The target is a protein from unclassified Pelagibacteraceae that contains a domain of the chromosomal replication initiator DnaA. Its site is a long surface of helices, loops and a little strand, mixing hydrophobic patches with charged side chains.

Target sequence: MQTFLSFESSNDDQLIESSENELAIRALQENKKYVFISGPNKSGKTSLAKRFSEKNKKKLINDIPEKLVFDTGVYLDLNQLPLKSENFFHFLQYFLSNNLSLTILSNQSFDDSSNISGIIPDTLSRLKLFTFITIDPPQDQLLFLLIEKFLKNKSISVQPKIIKHIMNYIERTYDDAFKAAEAINHLLYENNHNINLSLISDYYEQIQRPLS

The starting design is a two-helix minibinder of 94 residues: SKEEEEEVEKEIEHLEKLYERQLEKYEEKMKKFDEQFKKLEEMDSLDEDDKEFLFNLIESHYNSNERQFRRYESQYHRRKRRLERKLRRLRRRS

Structure prediction before any mutation:
């Protein structure tokens, strides 16, 4: 019996709505004018950008162009932002000056002091106008769903107990959910399409020793 | 079964090792936040409004990380207790 619901997303990416991304989804649904969404790789930033740029009729770009000519608001999906450059300042200023919306989705966060100590004061003044949102790391419910999704993308289905077991060996990150699905796939091929709890345990004992 | 006992014992051991690694990472991250607050306070190139903006942003990340670690820790204790009960059941059968 299926006990959870998944939200359908665009063609090749399924976005799983959860408490971890609820604030980001709400800000994009409300079409807030200046939003900065931070999240790690595989957290669904690109799926959010595609879905809501289409829904809100905004242009989606993946790089900061040399020539700034836009007649609509923009979604910028760019993992590493040139926070210290004059070009980034001019990019922000363009949207503010022309009263055009700007949504930034990035791996960039402000919890690393090296990223802060060099930002041009004019850039900080423009960033103050943004609503800053972080996509949280996955907790157990989302982690389970992510592993199941990544397995389904490989045309693999396993009993829930296999996923619950491997969750005891991984960190609560989007990348580890992906790696767990890869580990299950590997173990299935190595063992004639069979997998059990001890194969998972032995696999992680081998690759995690020593821990420091 | 003896094989089932050994599997649960391995599960608990790895769960504990993972928790200790996560705790170390959390403590190191919180230490980095403290260093960030100190560096921000010492930046003479920033006016008070800029410092306040960045302080609030960093503090939001700090608080979010603390909440997430506490949730993970609570889930860890529940998972560990469940496995310990399972192990006691299996040991009584043998």
């Amino acid at each position: 019996m299926q006990t959870f619901l998944s939200f359908e997303s665009s063609n090749d990416d399924q976005l799983i709505e959860s408490s971890e991304n609820e604030l980001a989804i709400r800000a994009l649904q409300e079409n807030k004018k200046y939003v900065f969404i931070s999240g790690p790789n595989k957290s669904g930033k690109t799926s959010l950008a595609k879905r809501f740029s289409e829904k809100n009729k905004k242009k989606l770009i993946n790089d900061i162009p040399e020539k700034l000519v836009f007649d609509t608001g923009v979604y910028l999906d760019l993992n590493q932002l040139p926070l210290k450059s004059e070009n980034f300042f001019h990019f922000l200023q363009y949207f503010l000056s022309n009263n055009l919306s700007l949504t930034i989705l990035s791996n960039q966060s402000f919890d690393d002091s090296s990223n802060i100590s060099g930002i041009i004061p004019d850039t900080l003044s423009r960033l103050k106008l943004f609503t800053f949102i972080t996509i949280d790391p996955p907790q157990d419910q989302l982690l389970f769903l992510l592993i199941e999704k990544f397995l389904k993308n490989k045309s693999i289905s396993v009993q829930p107990k296999i996923i619950k077991h491997i969750m005891n060996y991984i960190e609560r990150t989007y990348d580890d959910a992906f790696k767990a699905a890869e580990a299950i796939n590997h173990l299935l091929y190595e063992n004639n399409h069979n997998i059990n709890l001890s194969l998972i345990s032995d696999y992680y004992e081998q690759i995690q020793r020593p821990l420091s | 079964s003896k094989e089932e006992e050994e599997e649960v014992e391995k599960e608990i051991e790895h769960l504990e090792k993972l928790y200790e690694r996560q705790l170390e990472k959390y403590e190191e991250k919180m230490k980095k936040f403290d260093e960030q607050f100190k560096k921000l306070e010492e930046m003479d190139s920033l006016d008070e409004d800029d410092k306040e903006f960045l302080f609030n942003l960093i503090e939001s990340h700090y608080n979010s990380n603390e909440r997430q670690f506490r949730r993970y820790e609570s889930q860890y204790h529940r998972r560990k207790r469940r496995l310990e009960r399972k192990l006691r059941r299996l040991r009584r059968r043998s």

All structures and binding outcomes here are computed rather than measured. Residues numbered up to 94 are the binder's, and higher numbers are the target's. Each mutant is built on the best design so far.

In the binder's first helix, E7 hydrogen-bonds to target H165 and S201, while L46 in the connecting loop grazes L124. With E7V/L46W, is predicted binding tightened or loosened?

Tightened, by the look of it, and both swaps are kept. V7 rests against S198, W46 packs against L124, and L54 reaches I116. Better hydrophobic packing may explain the gain, though neither swap can be credited alone.

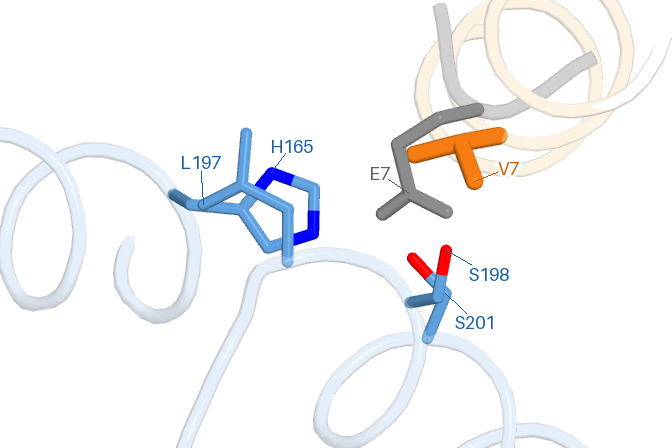
E7V, with the old side chain gray, the new one orange, and target H165, L197, S198 and S201 blue. Here and below, any dashes link polar atoms that lie close in one sampled model; the text follows the consensus of the predictions, so the two can differ.

Further along the first helix, K10 forms a salt bridge with D202 and touches E205, while H14 lies against Y169 and hydrogen-bonds to Q208. Does K10M/H14D give better predicted affinity than the best design so far?

No, far poorer. The mutant cannot be placed reliably, so its contacts are unknown. Removing a positive charge and adding a negative one plausibly suits this acidic patch badly.

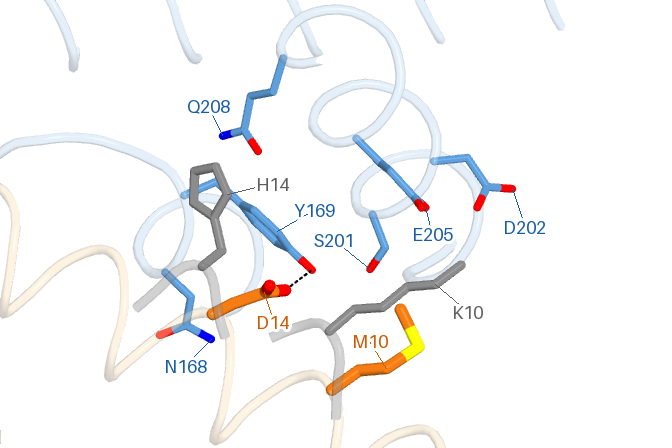
H14D and K10M near target Y169, D202, E205 and Q208.

F53, in the second helix, sits among L124, K128 and F132. What is the predicted effect on binding of H14D/F53L, which also replaces the histidine beside Y169?

Strongly negative, again with no dependable pose. Suspicion falls on the repeated H14D, although a smaller side chain at 53 could also cost packing.

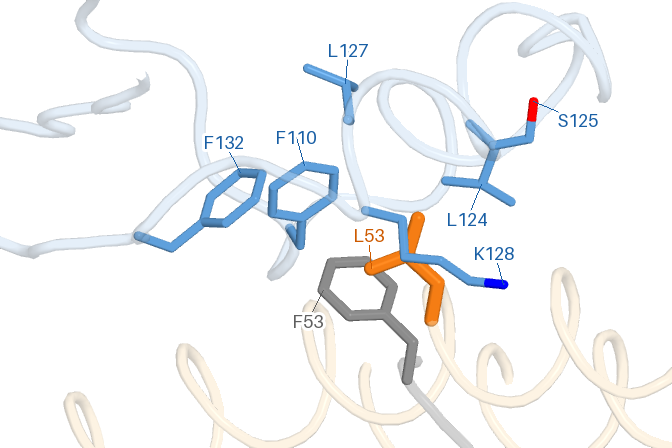
F53L among target L124, L127, K128 and F132.

K10 pairs with D202, and L18, two turns along, touches Y169 and I170. Does K10R/L18Y tighten or loosen modelled binding?

It loosens it greatly. R10 bridges to D202 and E205, and Y18 adds Q208 to leucine's partners, but R21 loses its salt bridge with E171. The bulkier ring may disturb that neighbouring pair.

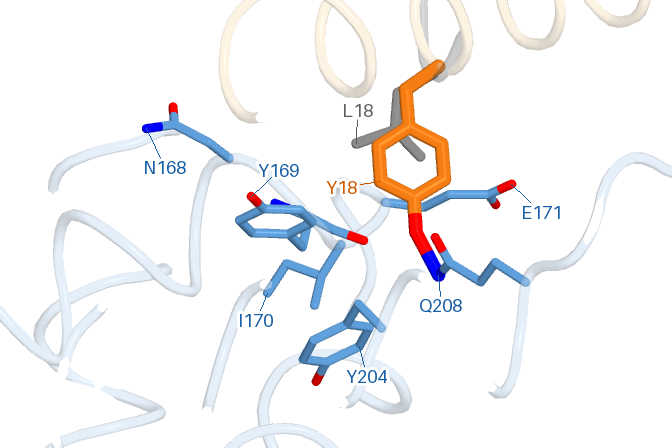
L18Y beside target Y169, I170, E171 and Q208.

H14 meets Y169 and Q208, and R21 pairs with E171. Is H14L/R21F expected to improve affinity?

No, predicted affinity is far poorer. The binder shifts, L14 only skims the target, F21 lies against Q208, and K10 loses D202. The original polar contacts may help hold the first helix in register.

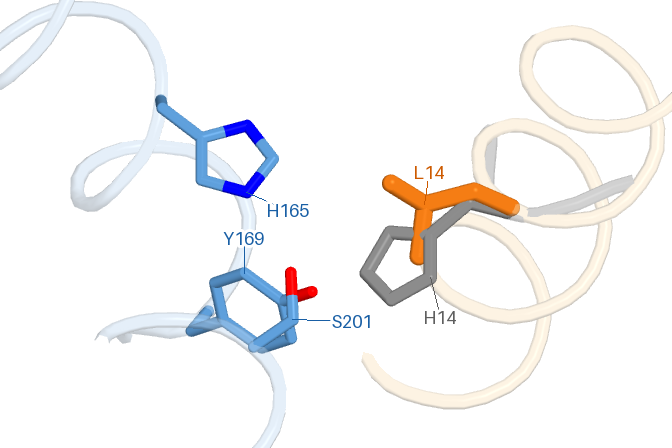
H14L near target H165, Y169 and S201, with the old binder laid onto the new pose.

E11 in the first helix hydrogen-bonds to H165 and N168, and Q75 in the second touches D140. How does E11R/Q75E affect predicted binding?

Very negatively. R11 keeps H165 but loses N168 and Y169, and the K10 salt bridge breaks. E75 hydrogen-bonds to the backbone of D140 but brings like charges together. Either disturbance could contribute.

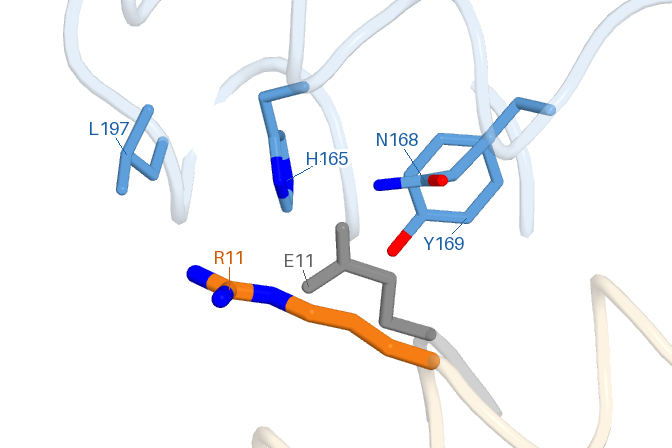
E11R facing target H165, N168, Y169 and L197.

R71, on the second helix, rests against Q139, while K10 holds D202 and E11 holds H165 and N168. With K10R/E11R/R71D, is computed binding tighter or looser?

Much looser. R10 and D71 hardly reach the target, and R11 touches H165 without hydrogen bonding. Adjacent arginines may be a poor fit for this polar network.

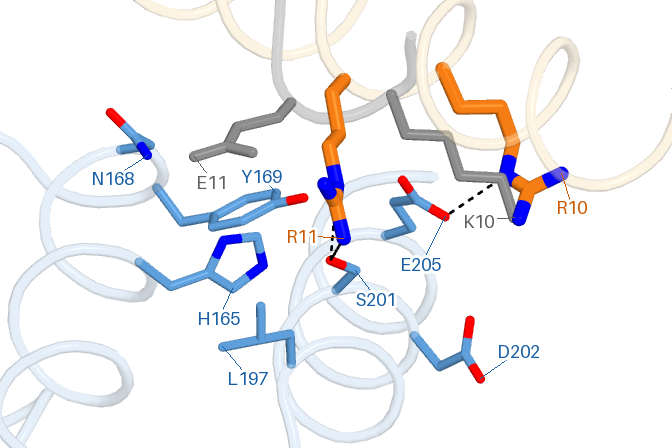
E11R and K10R near target H165, N168, D202 and E205.

Late in the first helix, F33 grazes D111 and Q36 touches S113. In the second, R79 pairs with D140 and hydrogen-bonds to N168, close to the like-charged R172. Does F33Y/Q36E/R79F give better predicted affinity?

No, poorer. Y33 hydrogen-bonds to D111 and E36 to S113, but E36 sits near the acidic D112, and F79 merely leans on D140. The electrostatic costs seem to outweigh the new bonds.

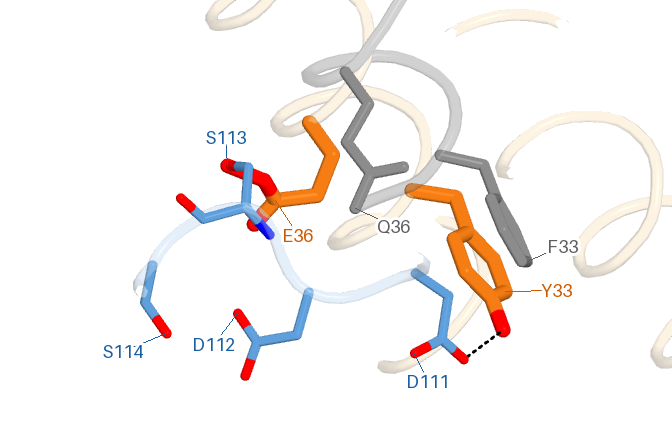
Q36E and F33Y beside target D111, D112 and S113.

L18 lies against Y169 and I170, and D49, early in the second helix, brushes K128. What is the modelled effect of L18W/D49Q on binding?

Strongly negative. No trustworthy pose emerges, so contacts cannot explain it. Tryptophan may simply be too large for position 18.

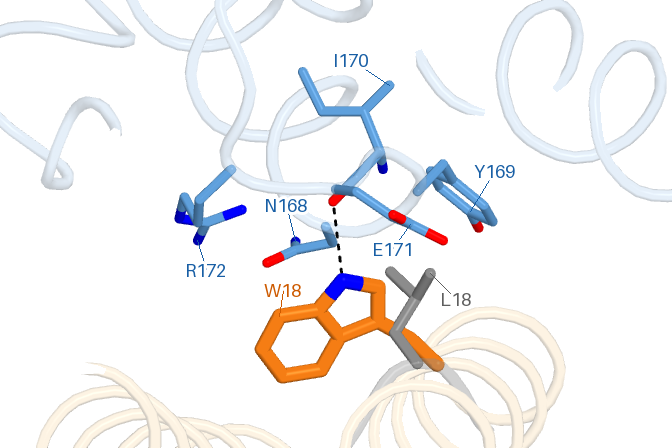
L18W near target N168, Y169, I170 and E171.

Along one face of the first helix, E11 bonds to H165 and N168, L15 touches N168, and L18 covers Y169 and I170. Does E11W/L15S/L18W tighten or loosen predicted binding?

It loosens it sharply. W11 meets H165 and L197 and hydrogen-bonds to S201, S15 has no stable partner, and W18 bonds to the backbone of I170. These contacts apparently cannot replace the leucine packing and glutamate bonds.

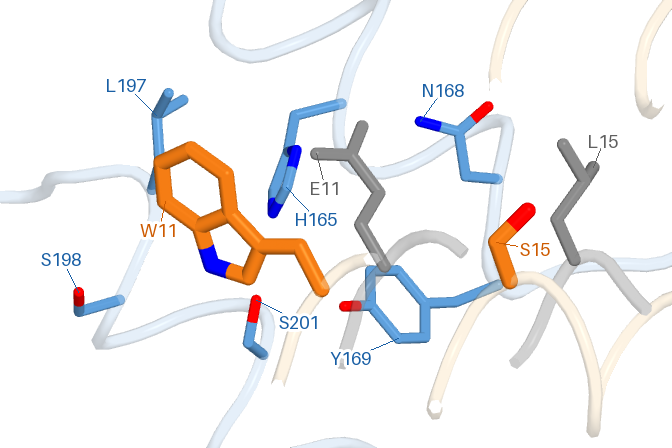
E11W and L15S near target H165, N168, L197 and S201.

K10 pairs with D202, and R71 touches Q139. Does K10R/R71F beat the best design so far in predicted affinity?

No, it falls far short. R10 bridges to D202 and E205, and F71 still touches Q139, so the contacts leave the loss unexplained. An extra salt bridge does not guarantee a better design.

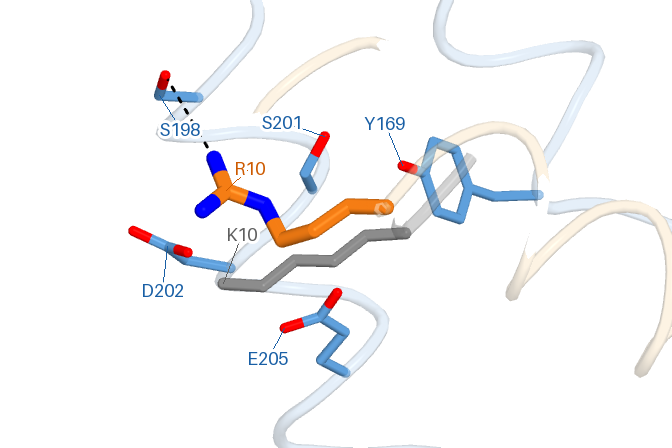
K10R facing target S201, D202 and E205.

H14 and L18 both lie against Y169, and L18 also meets I170. What does H14Q/L18A do to computed binding?

The effect is strongly negative. Q14 hydrogen-bonds to Y169 and E205, A18 touches N168 instead of leucine's partners, and E11 loses N168. Alanine is probably too small to fill leucine's place.

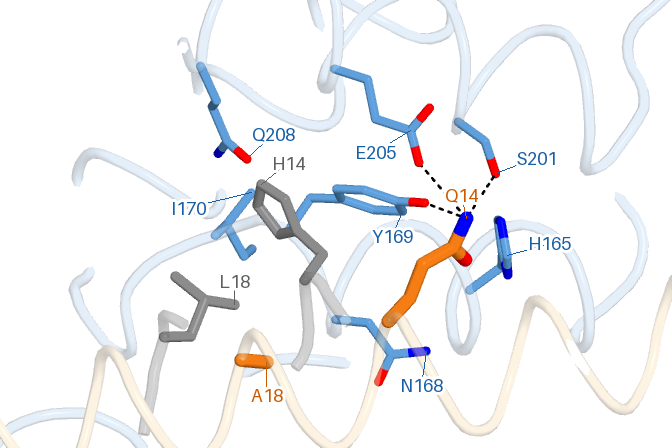
H14Q and L18A near target N168, Y169, I170 and E205.

L15 rests on N168, and S64, midway along the second helix, grazes D136. With L15Y/S64V, is modelled binding tightened or loosened?

Loosened, and by a lot. Both new side chains keep the old partners, but the binder shifts and R79 loses its salt bridge with D140. Accommodating tyrosine may be what moves it.

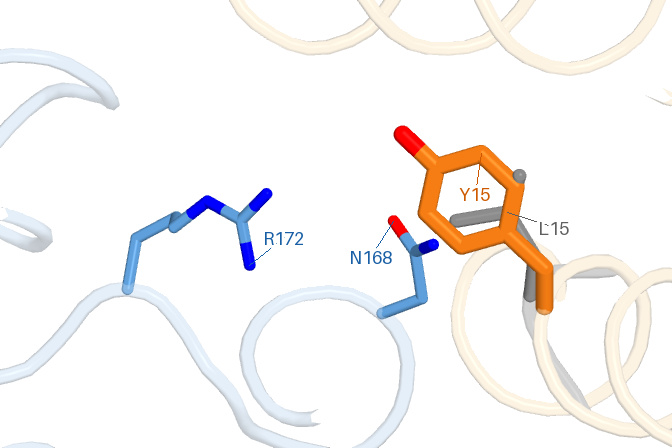
L15Y beside target N168 and R172.

In the binder's loop, D44 has no lasting target contact and W46 packs against L124. Further on, R71 touches Q139. Does D44T/W46L/R71E give better predicted affinity?

Yes, and all three swaps carry forward, restoring the original leucine at 46. T44 stays free, L46 skims L124, and E71 keeps Q139. Elsewhere, Q36 hydrogen-bonds to S113 and F53 reaches L127. The gain may be indirect, and tryptophan at 46 appears dispensable.

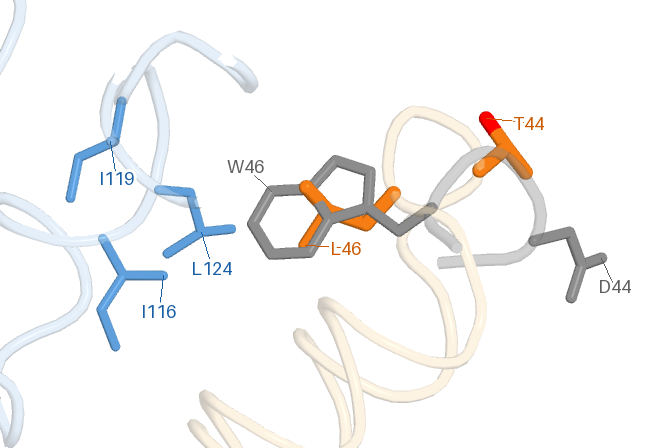
W46L and D44T near target I116, I119 and L124.

In the second helix, D50 touches L124 and pairs with K128, and L57 lies against F110 and F132. L18 still covers Y169 and I170. What is the predicted effect of L18A/D50E/L57M on binding?

Very negative. M57 keeps leucine's partners, while E50 touches P121 and L124 without the salt bridge. The binder shifts, A18 moves to N168, and E11 loses H165. Shrinking L18 is again a plausible cause, though it is not isolated.

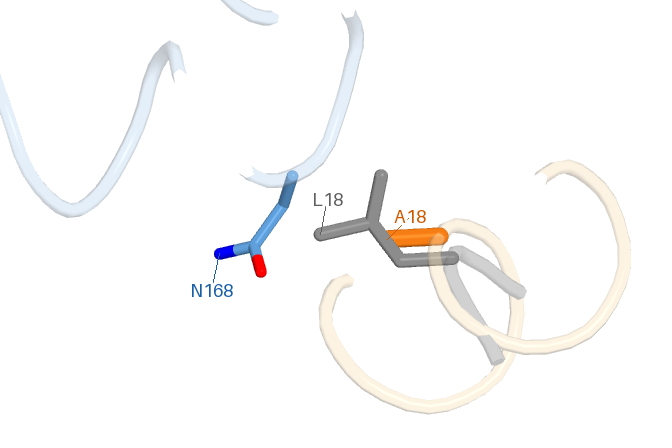
L18A near target N168, with the old binder laid onto the new pose.

D50 meets L124 and K128, while Q68, on the same helix, hydrogen-bonds to D136 and touches P137. Does D50L/Q68Y tighten or loosen predicted binding?

It tightens it, and both swaps are kept. L50 nestles among P121, L124, S125 and K128. Y68 lies against P137 and Q139 and hydrogen-bonds to the backbone of P138. Broader packing probably repays the lost K128 salt bridge and D136 hydrogen bond.

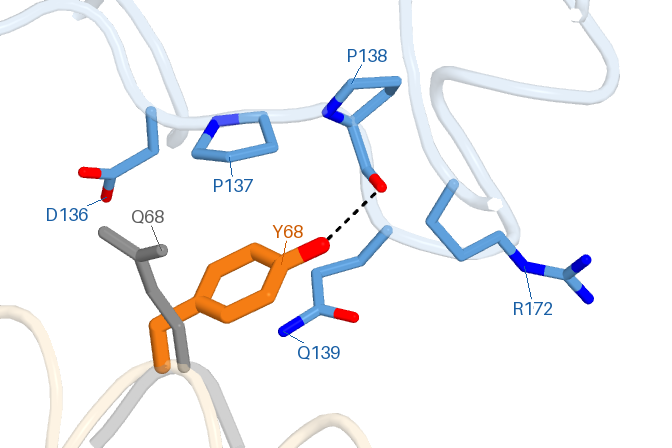
Q68Y beside target D136, P137, P138 and Q139.

This mutant is the best overall, and is predicted to bind far better than the start. It carries E7V/D44T/D50L/Q68Y/R71E: SKEEEEVVEKEIEHLEKLYERQLEKYEEKMKKFDEQFKKLEEMTSLDEDLKEFLFNLIESHYNSNERYFREYESQYHRRKRRLERKLRRLRRRS

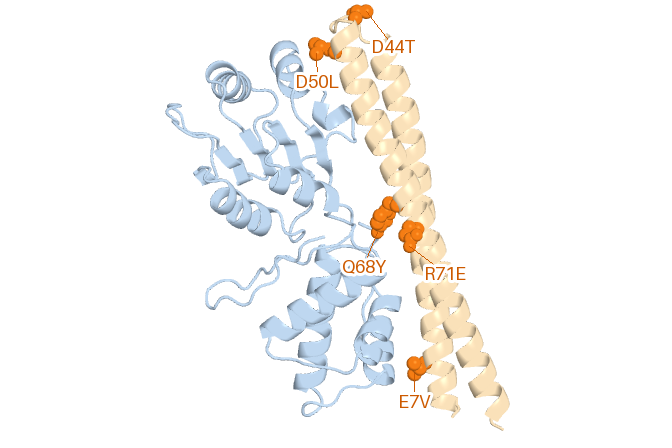
The final complex, with the target pale blue, the binder pale orange, and side chains that differ from the start as orange spheres.

What, then, does this target want from a binder? Because the swaps come in groups, single-position preferences are inferences. On the first helix, the predictions favor lysine at 10 against D202, glutamate at 11 bonding to H165 and N168, histidine at 14 against Y169, a medium-sized leucine at 18 over Y169 and I170, and positive side chains at 21 and 25 near E171. Valine suits position 7.

On the second helix, they favor hydrophobic side chains at 50, 53, 54 and 57, covering the patch around F110, L124 and F132. Tyrosine at 68 suits the loop from P137 to Q139, and arginine at 79 pairs with D140.

The predictions disfavor mutants that replace K10, E11, H14 or L15, that enlarge or shrink L18, or that put acidic side chains beside D112 or D140. The favored designs add packing while preserving the first helix's polar network.